# Editing a minibinder against a MaoC family dehydratase

Our target is a MaoC family dehydratase from Parahaliea. The site we are looking at combines a stretch of strand, whose backbone is available for hydrogen bonds, with neighbouring loops and helices that carry both hydrophobic and charged side chains.

Here is the target: MPGDDIYQQLRGYYLDEIAPGMTAGYDKRIEDADVQAFAGLSGDVNPLHLNPAFARATRFGRPVVHGMVTTSLWSTIVGTRLPGPGCAYMSQELKFLKPVFVGDTVVASMTVTELETERQIVHMEALAHVGETLVACGHARVWVPVRGA

And here is the starting binder, 79 residues long: GPKERLVRIFARIYRKLKRGEPPTEAELDEFEAAAREVLSPKIARYLRRELSRGDEEAVLLTLEKNLGRDNPELQRLRQ

Folding the sequences together gives this model.
């Protein structure tokens, strides 16, 4: 059955393959094109992110990357790395701690902290750094499939 | 000890991957066996799978979380 073969080729982890302490990451240098694309996708055209003259008048002094651009890298990790394809991102809590600017490299990571096996929920700590600075943190609940059903 | 052996085996594979050279099955077998002496079987299998597909950063992050960020051999790999 072709659909079943494709699923097995592309799938991420099943629940019984996951344990606390498993960690995955993804890093990306943020380019102006990324900010422009996110503004177009989301409608978030706040001049704090897009207008240098406006941003110069704020306490930041220059345009700030949308916090949601930074934290979107966690979606990359969950959806493509750990647990990977087949899971569902159920909920998250997050905090924006420090500004990110175009040209910064964001280093995102997610660590499995706890499993609710009967609910098929994996808990993950989410972190994002620029250099040594923690710029965002959070917690995610991810539904993870089991083998055969 | 077992931790130091695991990190030495990983460091060898890590450097190969940074040069674009994939690990051999024998290297992956040696790595997983060493990982099973220090970490749970599930984590050892996860790390082997990630090394096999060339995601040495996931392995490094997982080792740092489980063995400590202050491990000097792991810190050296980031430099």
């Amino acid at each position: 059955m072709p659909g079943d073969d494709i699923y097995q080729q592309l799938r991420g982890y099943y629940l019984d393959e996951i344990a606390p302490g498993m960690t995955a990451g993804y890093d990306k240098r943020i380019e102006d094109a990324d900010v422009q694309a996110f503004a177009g996708l989301s409608g978030d055209v706040n001049p704090l992110h897009l207008n240098p003259a406006f941003a110069r008048a704020t306490r930041f002094g220059r345009p700030v990357v949308h916090g949601m651009v930074t934290t979107s890298l966690w979606s990359t990790i969950v959806g493509t790395r750990l647990p990977g394809p087949g899971c569902a991102y159920m909920s998250q809590e997050l905090k924006f701690l420090k500004p990110v600017f175009v040209g910064d490299t964001v280093v995102a990571s997610m660590t499995v902290t706890e499993l609710e096996t009967e609910r098929q929920i994996v808990h993950m700590e989410a972190l994002a750094h620029v250099g040594e600075t923690l710029v965002a943190c959070g917690h995610a609940r991810v539904w993870v499939p089991v083998r055969g059903a | 000890g077992p931790k130091e052996r695991l990190v030495r085996i990983f460091a060898r594979i890590y450097r190969k991957l940074k040069r674009g050279e994939p690990p051999t099955e024998a290297e992956l077998d040696e790595f997983e066996a060493a990982a099973r002496e220090v970490l749970s079987p599930k984590i050892a299998r996860y790390l082997r799978r990630e090394l096999s597909r060339g995601d040495e950063e996931a392995v490094l992050l997982t080792l740092e979380k489980n063995l400590g960020r202050d491990n000097p051999e792991l810190q050296r790999l980031r430099q």

The binder presents its third and fourth helices to the target. From helix 3, Y46 rests against target Y13, M22 and L82, while from helix 4, T62 and N66 hydrogen-bond to the strand's backbone. Around them, binder D55, K65 and R69 form salt bridges.

Every structure and outcome here comes from a computer model, and none is measured. A script chooses the edits, and each candidate is built on the best design so far and compared with it.

## E50→M and T62→I

E50→M and T62→I, when placed in the starting design, shift predicted binding sharply for the worse. Binder E50 originally hydrogen-bonds to target Y13, and binder T62 to the backbone of target T23. Neither hydrophobic replacement can stand in for those bonds, and the model cannot place this binder reliably. We can't divide the blame, and both edits are dropped.

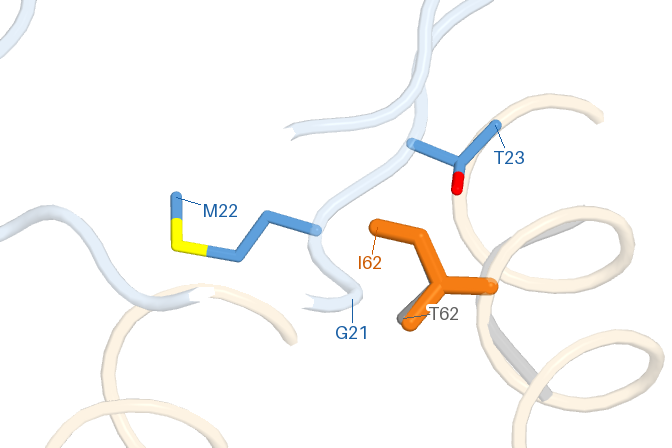
T62→I laid onto the earlier design's pose, with the old side chain gray, the new one orange, and target G21, M22 and T23 blue. Dashes in these pictures mark polar contacts in a single prediction; the text counts only contacts that most of the models share.

## T62→D

For the T62→D variant, predicted binding deteriorates severely, and no dependable arrangement of the complex emerges. Threonine's hydroxyl can donate or accept a hydrogen bond at the backbone of target T23. Charged aspartate can only accept, and is costly to shield from water, so this spot probably favors a small, neutral hydroxyl. We keep threonine.

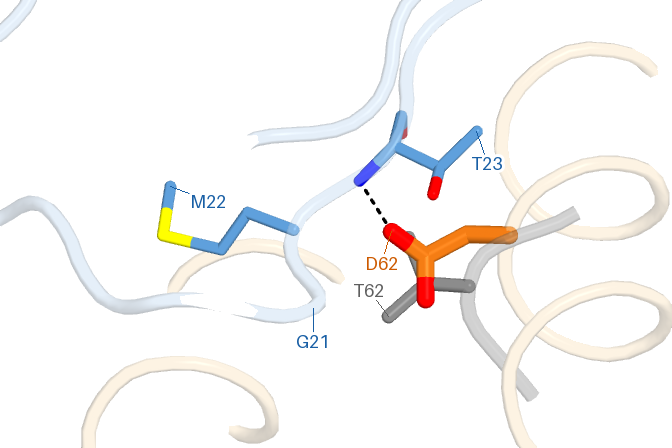
T62→D beside target G21, M22 and T23.

## K42→R and R49→G

Per the model, K42→R with R49→G probably impairs recognition of the target. At binder position 42, arginine keeps lysine's contacts with target D16 and A19 and adds a hydrogen bond to the backbone of target I18. At 49, glycine gives up the packing against target Y13. Glycine may also loosen helix 3, outweighing the new bond, but the edits aren't separated. Neither is kept.

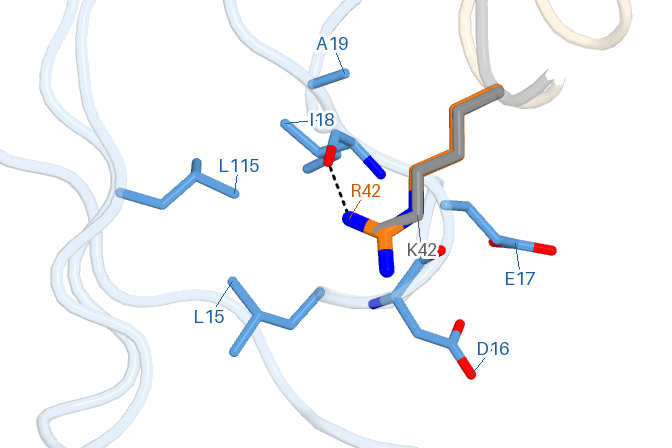
K42→R among target L15, D16, E17, I18, A19 and L115.

## E50→Q and R53→I

The binder with E50→Q and R53→I is predicted to underperform the starting design. Glutamine preserves the hydrogen bond to target Y13. Isoleucine removes a positive charge near target R81 and makes no lasting contact itself. That sounds harmless or even helpful, so the contacts don't explain the loss. We discard the pair.

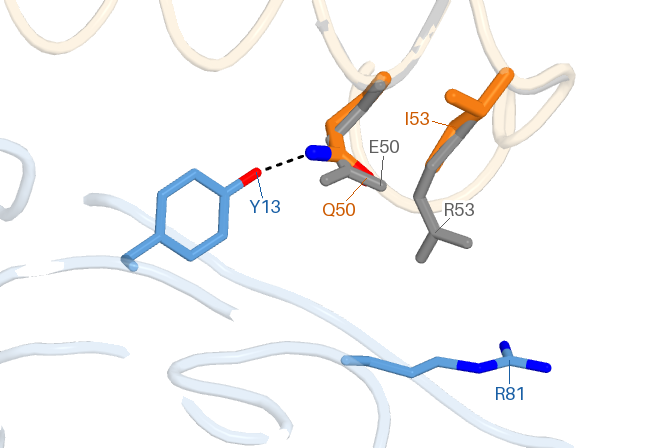
E50→Q and R53→I with target Y13 and R81.

## Y46→S

Variant Y46→S behaves in the model as a badly compromised binder. The tyrosine does two jobs, nestling against target Y13, M22 and L82 while hydrogen-bonding to the backbone of target T23. Serine also has a hydroxyl, but is presumably too short for either job, and the binder's placement becomes uncertain. Tyrosine stays.

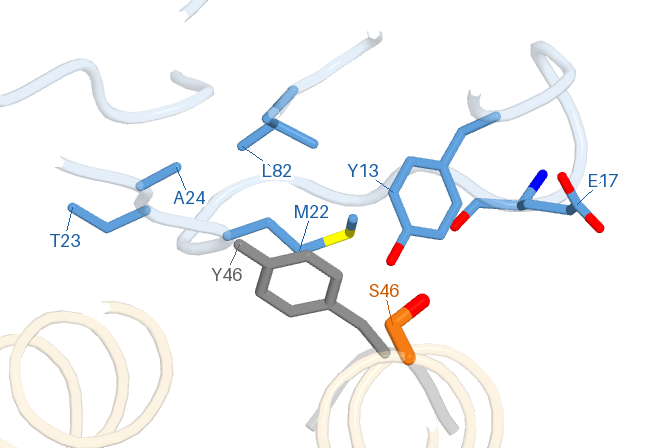
Y46→S laid onto the earlier design's pose, near target Y13, M22, T23 and L82.

## K65→T and R69→K

Introducing K65→T and R69→K into the starting design shifts predicted binding favorably. Before, binder K65 lies against target T111 and pairs with target E125, while binder R69, in a loop, pairs with target E132. Both salt bridges now disappear, and K69 finds no regular partner. On helix 4, though, T65 sits against target G21 and hydrogen-bonds to target T23.

A short side chain fitted to the strand may be worth more than flexible salt bridges that compete with water, although we can't credit either edit alone. Both go forward in the best design so far.

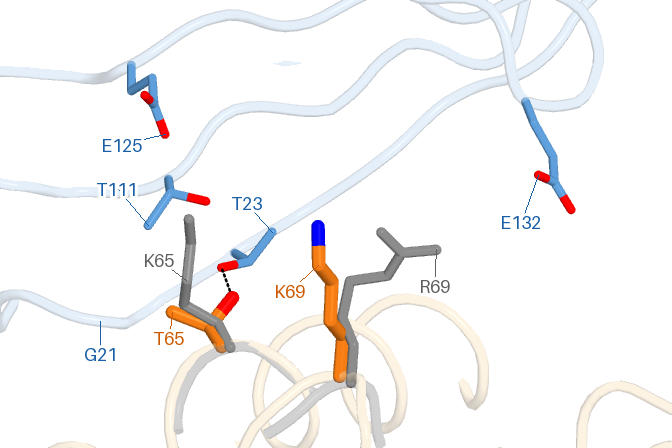
K65→T and R69→K with target G21, T23, T111, E125 and E132.

## Q75→D

With Q75→D, binding to the target is expected to weaken. This position on binder helix 5 has no persistent target contact before or after, so the interface offers no explanation. Aspartate's poor fit to helices is one possibility. We retain glutamine.

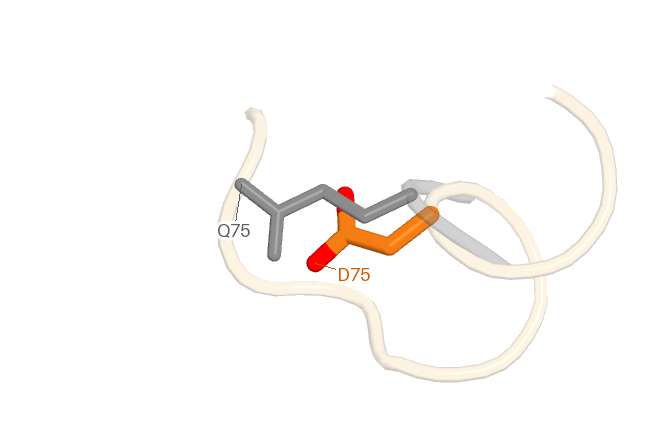
Q75→D, with no target residue close enough to draw.

## R49→V and E50→S

According to the model, R49→V with E50→S probably leaves recognition of the target intact. In the best design so far, binder R49 leans on target Y13 and forms a salt bridge with target E17, but also sits near the positive target R11. Binder E50 hydrogen-bonds to the same tyrosine.

Valine and serine only graze that ring, and binder R53 is no longer close to target R81. Lost attractions and relieved repulsions may cancel. With no clear gain, the edits are left behind.

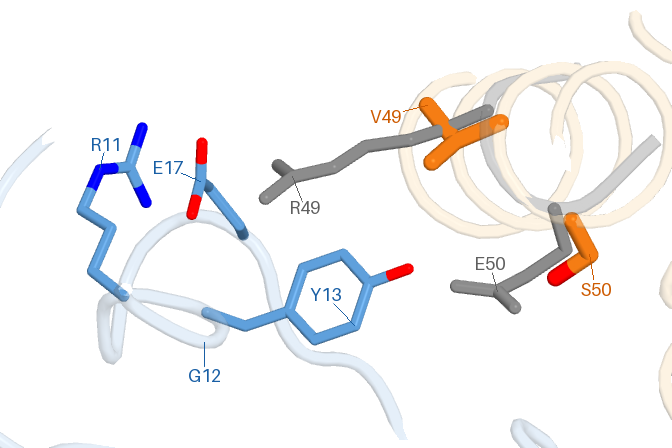
R49→V and E50→S facing target R11, G12, Y13 and E17.

## A58→T

The binder carrying A58→T falls short of the best design so far in predicted binding. On helix 4, alanine just brushes target T23 and A24. Threonine presses against A24, and the like-charge pairing of binder R53 with target R81 goes away. Those changes don't account for a loss, though a branched side chain might strain the helix or nudge the binder out of position. Alanine remains.

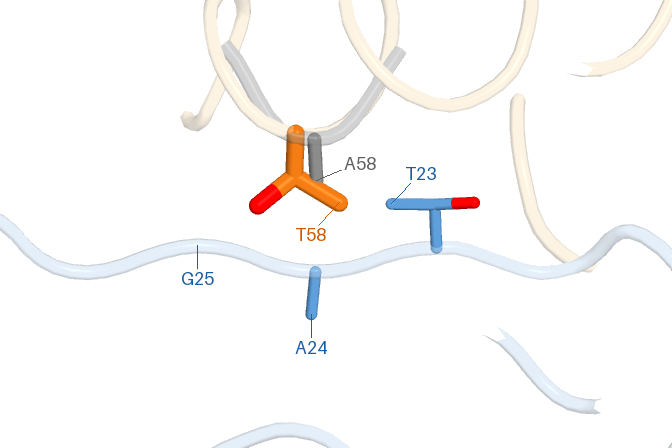
A58→T next to target T23, A24 and G25.

## E50→R

Variant E50→R is modelled as a weaker binder. It trades the hydrogen bond to target Y13 for packing against target R81 and a bond to that residue's backbone, while binder R53 no longer lies near R81. We have seen the Y13 bond lost without net cost in the serine candidate, so arginine's bulk or its positive charge beside R81 is the likelier problem. The edit is set aside.

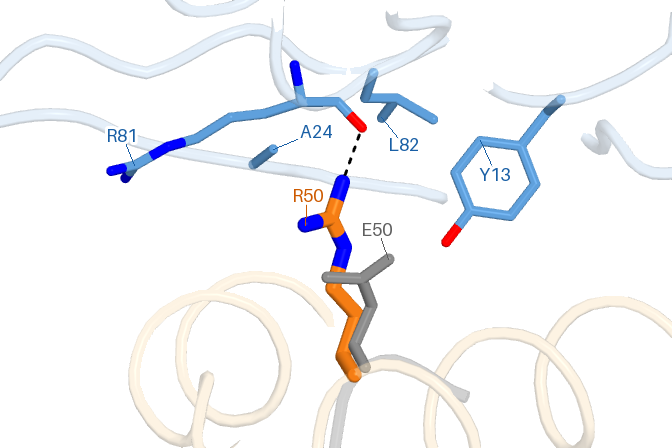
E50→R with target Y13, A24, R81 and L82.

## R53→Y and L61→Y

R53→Y and L61→Y, placed in the best design so far, produce a large unfavorable shift in computed binding. Binder L61 normally lies against target T23 and A24, and binder R53 near target R81. With two tyrosines, the model offers no trustworthy complex to inspect. A ring at 61 might crowd the strand, but either edit could be responsible, and neither goes forward.

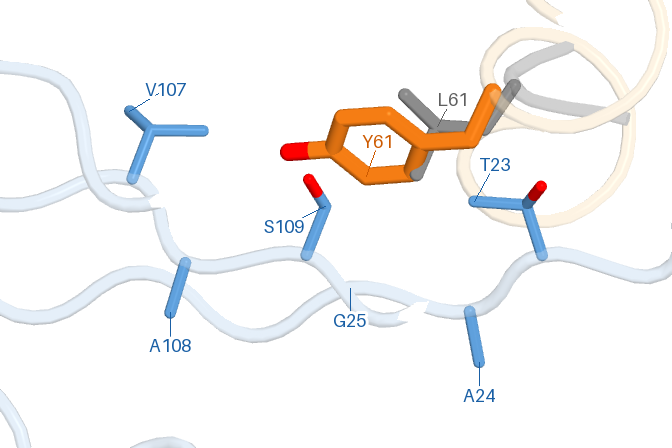
L61→Y near target T23, A24, G25, V107, A108 and S109.

## E57→M

For the E57→M variant, predicted binding improves. The glutamate on binder helix 4 has no consistent target partner, whereas methionine lies across target G25 and Y26, farther along the strand. Glycine leaves the backbone uncovered, and a flexible, nonpolar side chain plausibly settles well there. Binder L61 loses its packing against target A24, apparently an affordable price. This becomes the best design so far.

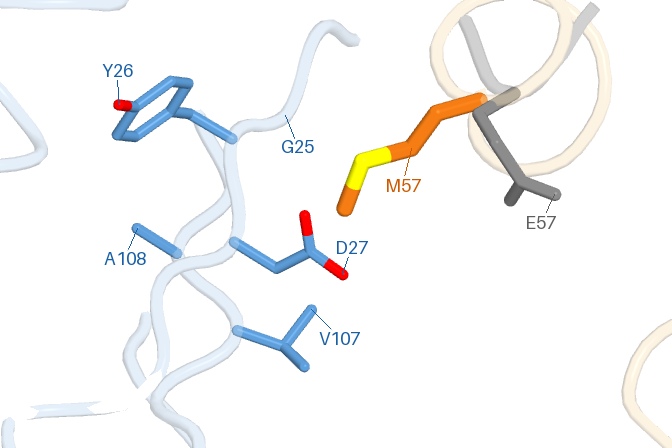
E57→M alongside target G25, Y26, D27, V107 and A108.

## Y46→M

Per the model, Y46→M greatly impairs recognition of the target, leaving no convincing bound arrangement. Methionine is hydrophobic, which might seem to suit target Y13, M22 and L82, but it lacks tyrosine's flat ring and its hydroxyl for the backbone of target T23. Taken with serine, this suggests that neither a hydroxyl nor a greasy chain is enough alone. We keep Y46.

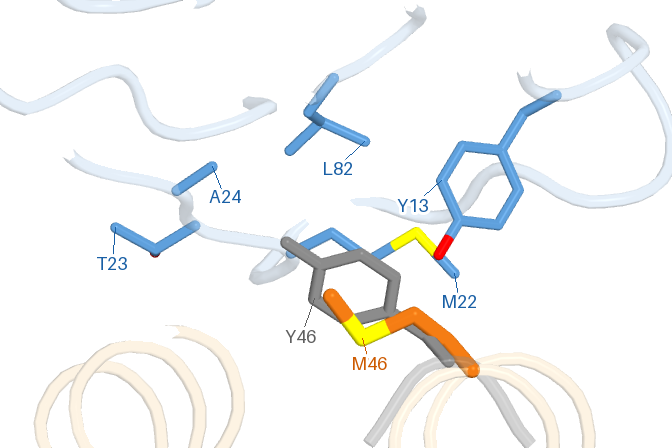
Y46→M among target Y13, M22, T23, A24 and L82.

## K3→E

The binder with K3→E roughly matches the best design so far in predicted binding. Neither side chain on binder helix 1 engages the target, which probably explains why reversing the charge matters so little. The edit isn't adopted.

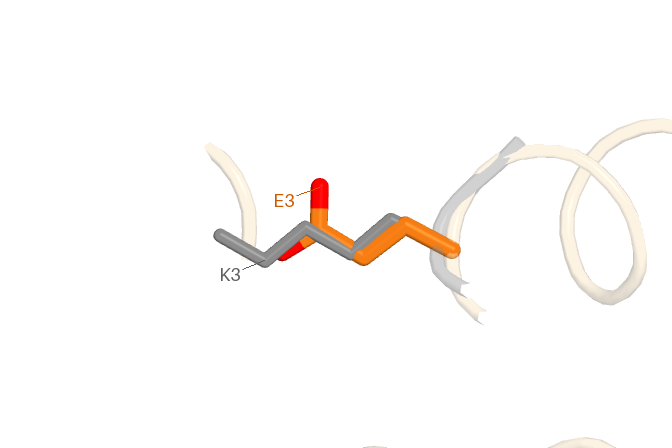
K3→E, with no target residue near enough to appear.

## R53→L and L61→I

The variant with R53→L and L61→I behaves as a far poorer binder in the prediction. Going in, binder R53 only skims target T80, and binder L61 rests on target T23. Afterward, the binder's position is too uncertain to read contacts from.

Isoleucine branches closer to the backbone than leucine, so shape at 61 may matter. But notice that every candidate replacing R53 has also lost ground, always alongside another edit. Both original residues stay.

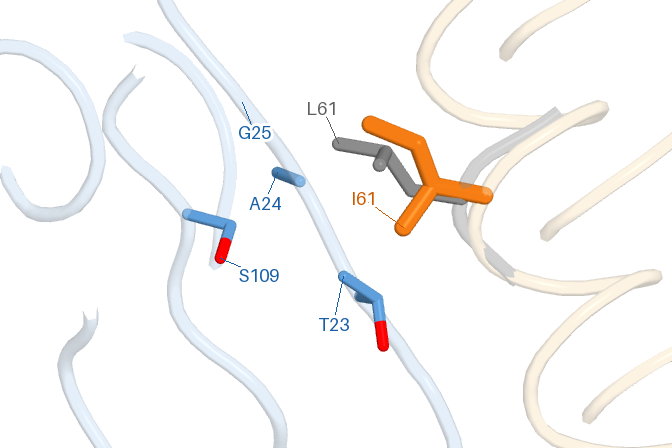
L61→I beside target T23, A24, G25 and S109.

## E25→D

E25→D, placed in the best design so far, leaves predicted binding about where it was. It shortens a side chain on binder helix 2 while preserving its charge, and neither version holds a target contact. We stay with glutamate.

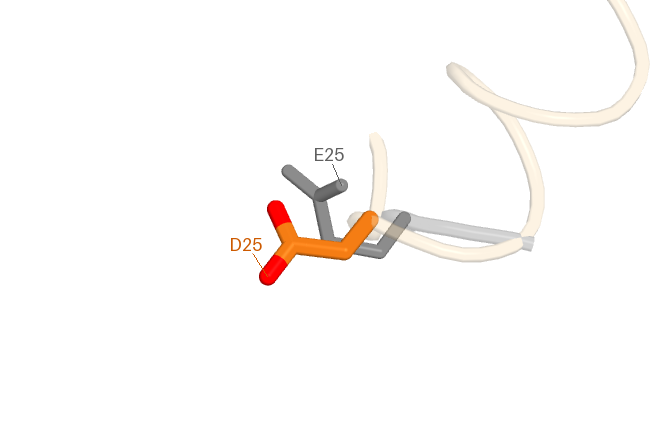
E25→D, with no target residue within drawing range.

## E73→A

For the E73→A variant, modelled binding persists essentially unchanged. Alanine removes a charge from binder helix 5, but there is no stable target contact to lose and none is gained. The edit isn't carried forward.

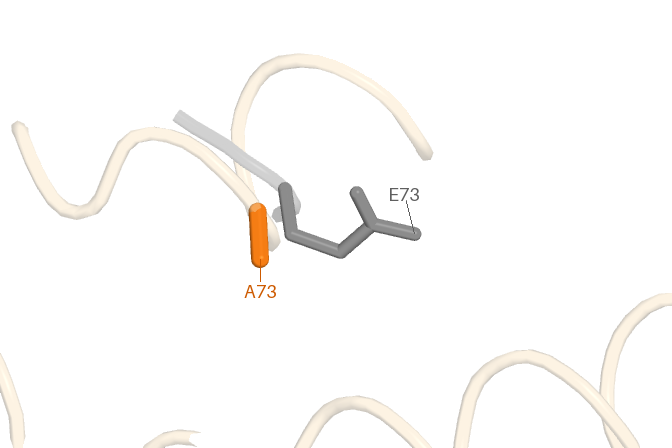
E73→A, with no target residue close enough to show.

## K3→E and S52→G

The model suggests that K3→E with S52→G leaves recognition of the target much the same. Binder position 52 belongs to helix 3, yet like position 3 it has no sustained contact with the target in either form. Being on an interface helix evidently doesn't make a residue part of the interface. Neither edit is kept.

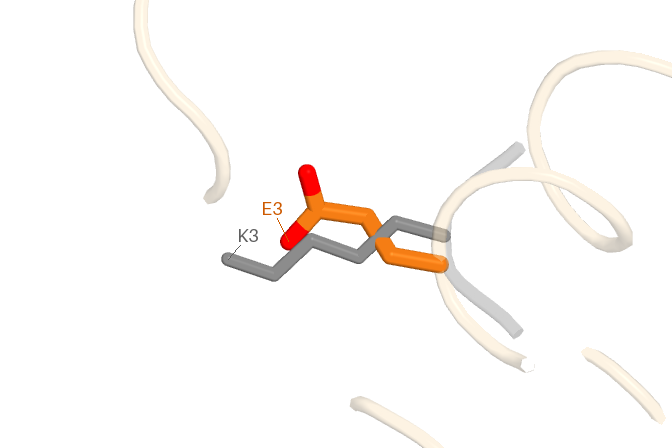
K3→E, without any target residue near enough to draw.

## D55→Q

The binder with D55→Q is expected to trail the best design so far. In the loop between binder helices 3 and 4, aspartate forms a salt bridge with target R81. Glutamine hydrogen-bonds to that arginine and lies against it, and binder A58 gains packing with target A24. Those neutral contacts seem not to repay the lost charge pairing, so D55 stays.

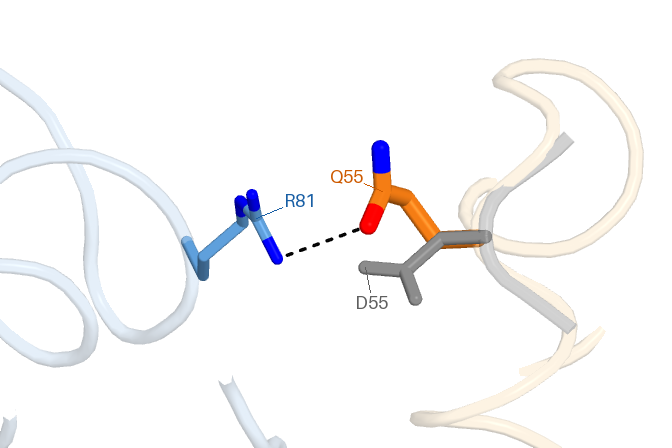
D55→Q facing target R81.

## The design with E57→M, K65→T and R69→K

The best design overall carries E57→M, K65→T and R69→K. It is predicted to bind better than the start, and the model is confident in its interface.

Its sequence is: GPKERLVRIFARIYRKLKRGEPPTEAELDEFEAAAREVLSPKIARYLRRELSRGDEMAVLLTLETNLGKDNPELQRLRQ

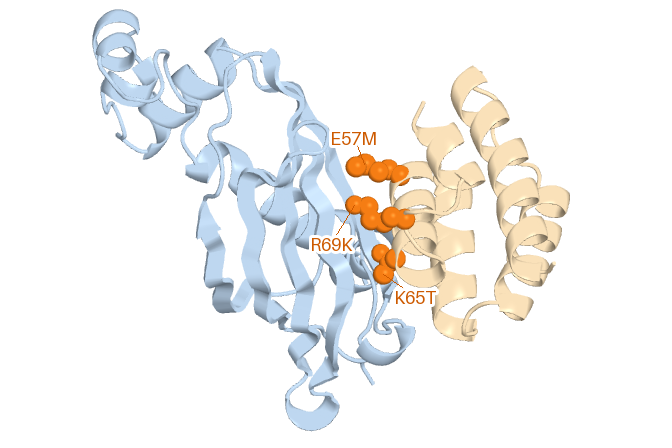
The whole final complex, with the target pale blue, the binder pale orange, and the side chains changed by E57→M, K65→T and R69→K as orange spheres.

So what does this target want? The predictions favor a binder that follows the target strand from G21 to Y26. At the centre are binder Y46, supplying both an aromatic ring and a hydroxyl, and binder T62, supplying a small, neutral partner for the backbone. Toward one end they favor nonpolar methionine at binder position 57, and toward the other, threonine at 65, judged only together with K69. A negative charge at binder position 55 suits target R81. Binder K42 and N66 add backbone hydrogen bonds, though neither is tested alone.

The predictions argue against giving up the tyrosine at binder position 46, putting aspartate at 62 or 75, neutralizing 55, enlarging 58 to threonine, or placing arginine at 50. Binder L61 and R53 are safest left as they are, since their roles aren't separated. Above all, extra contacts don't guarantee better predicted binding: the favored designs add a close fit along the strand while preserving the central tyrosine, the backbone hydrogen bonds and the salt bridge to target R81.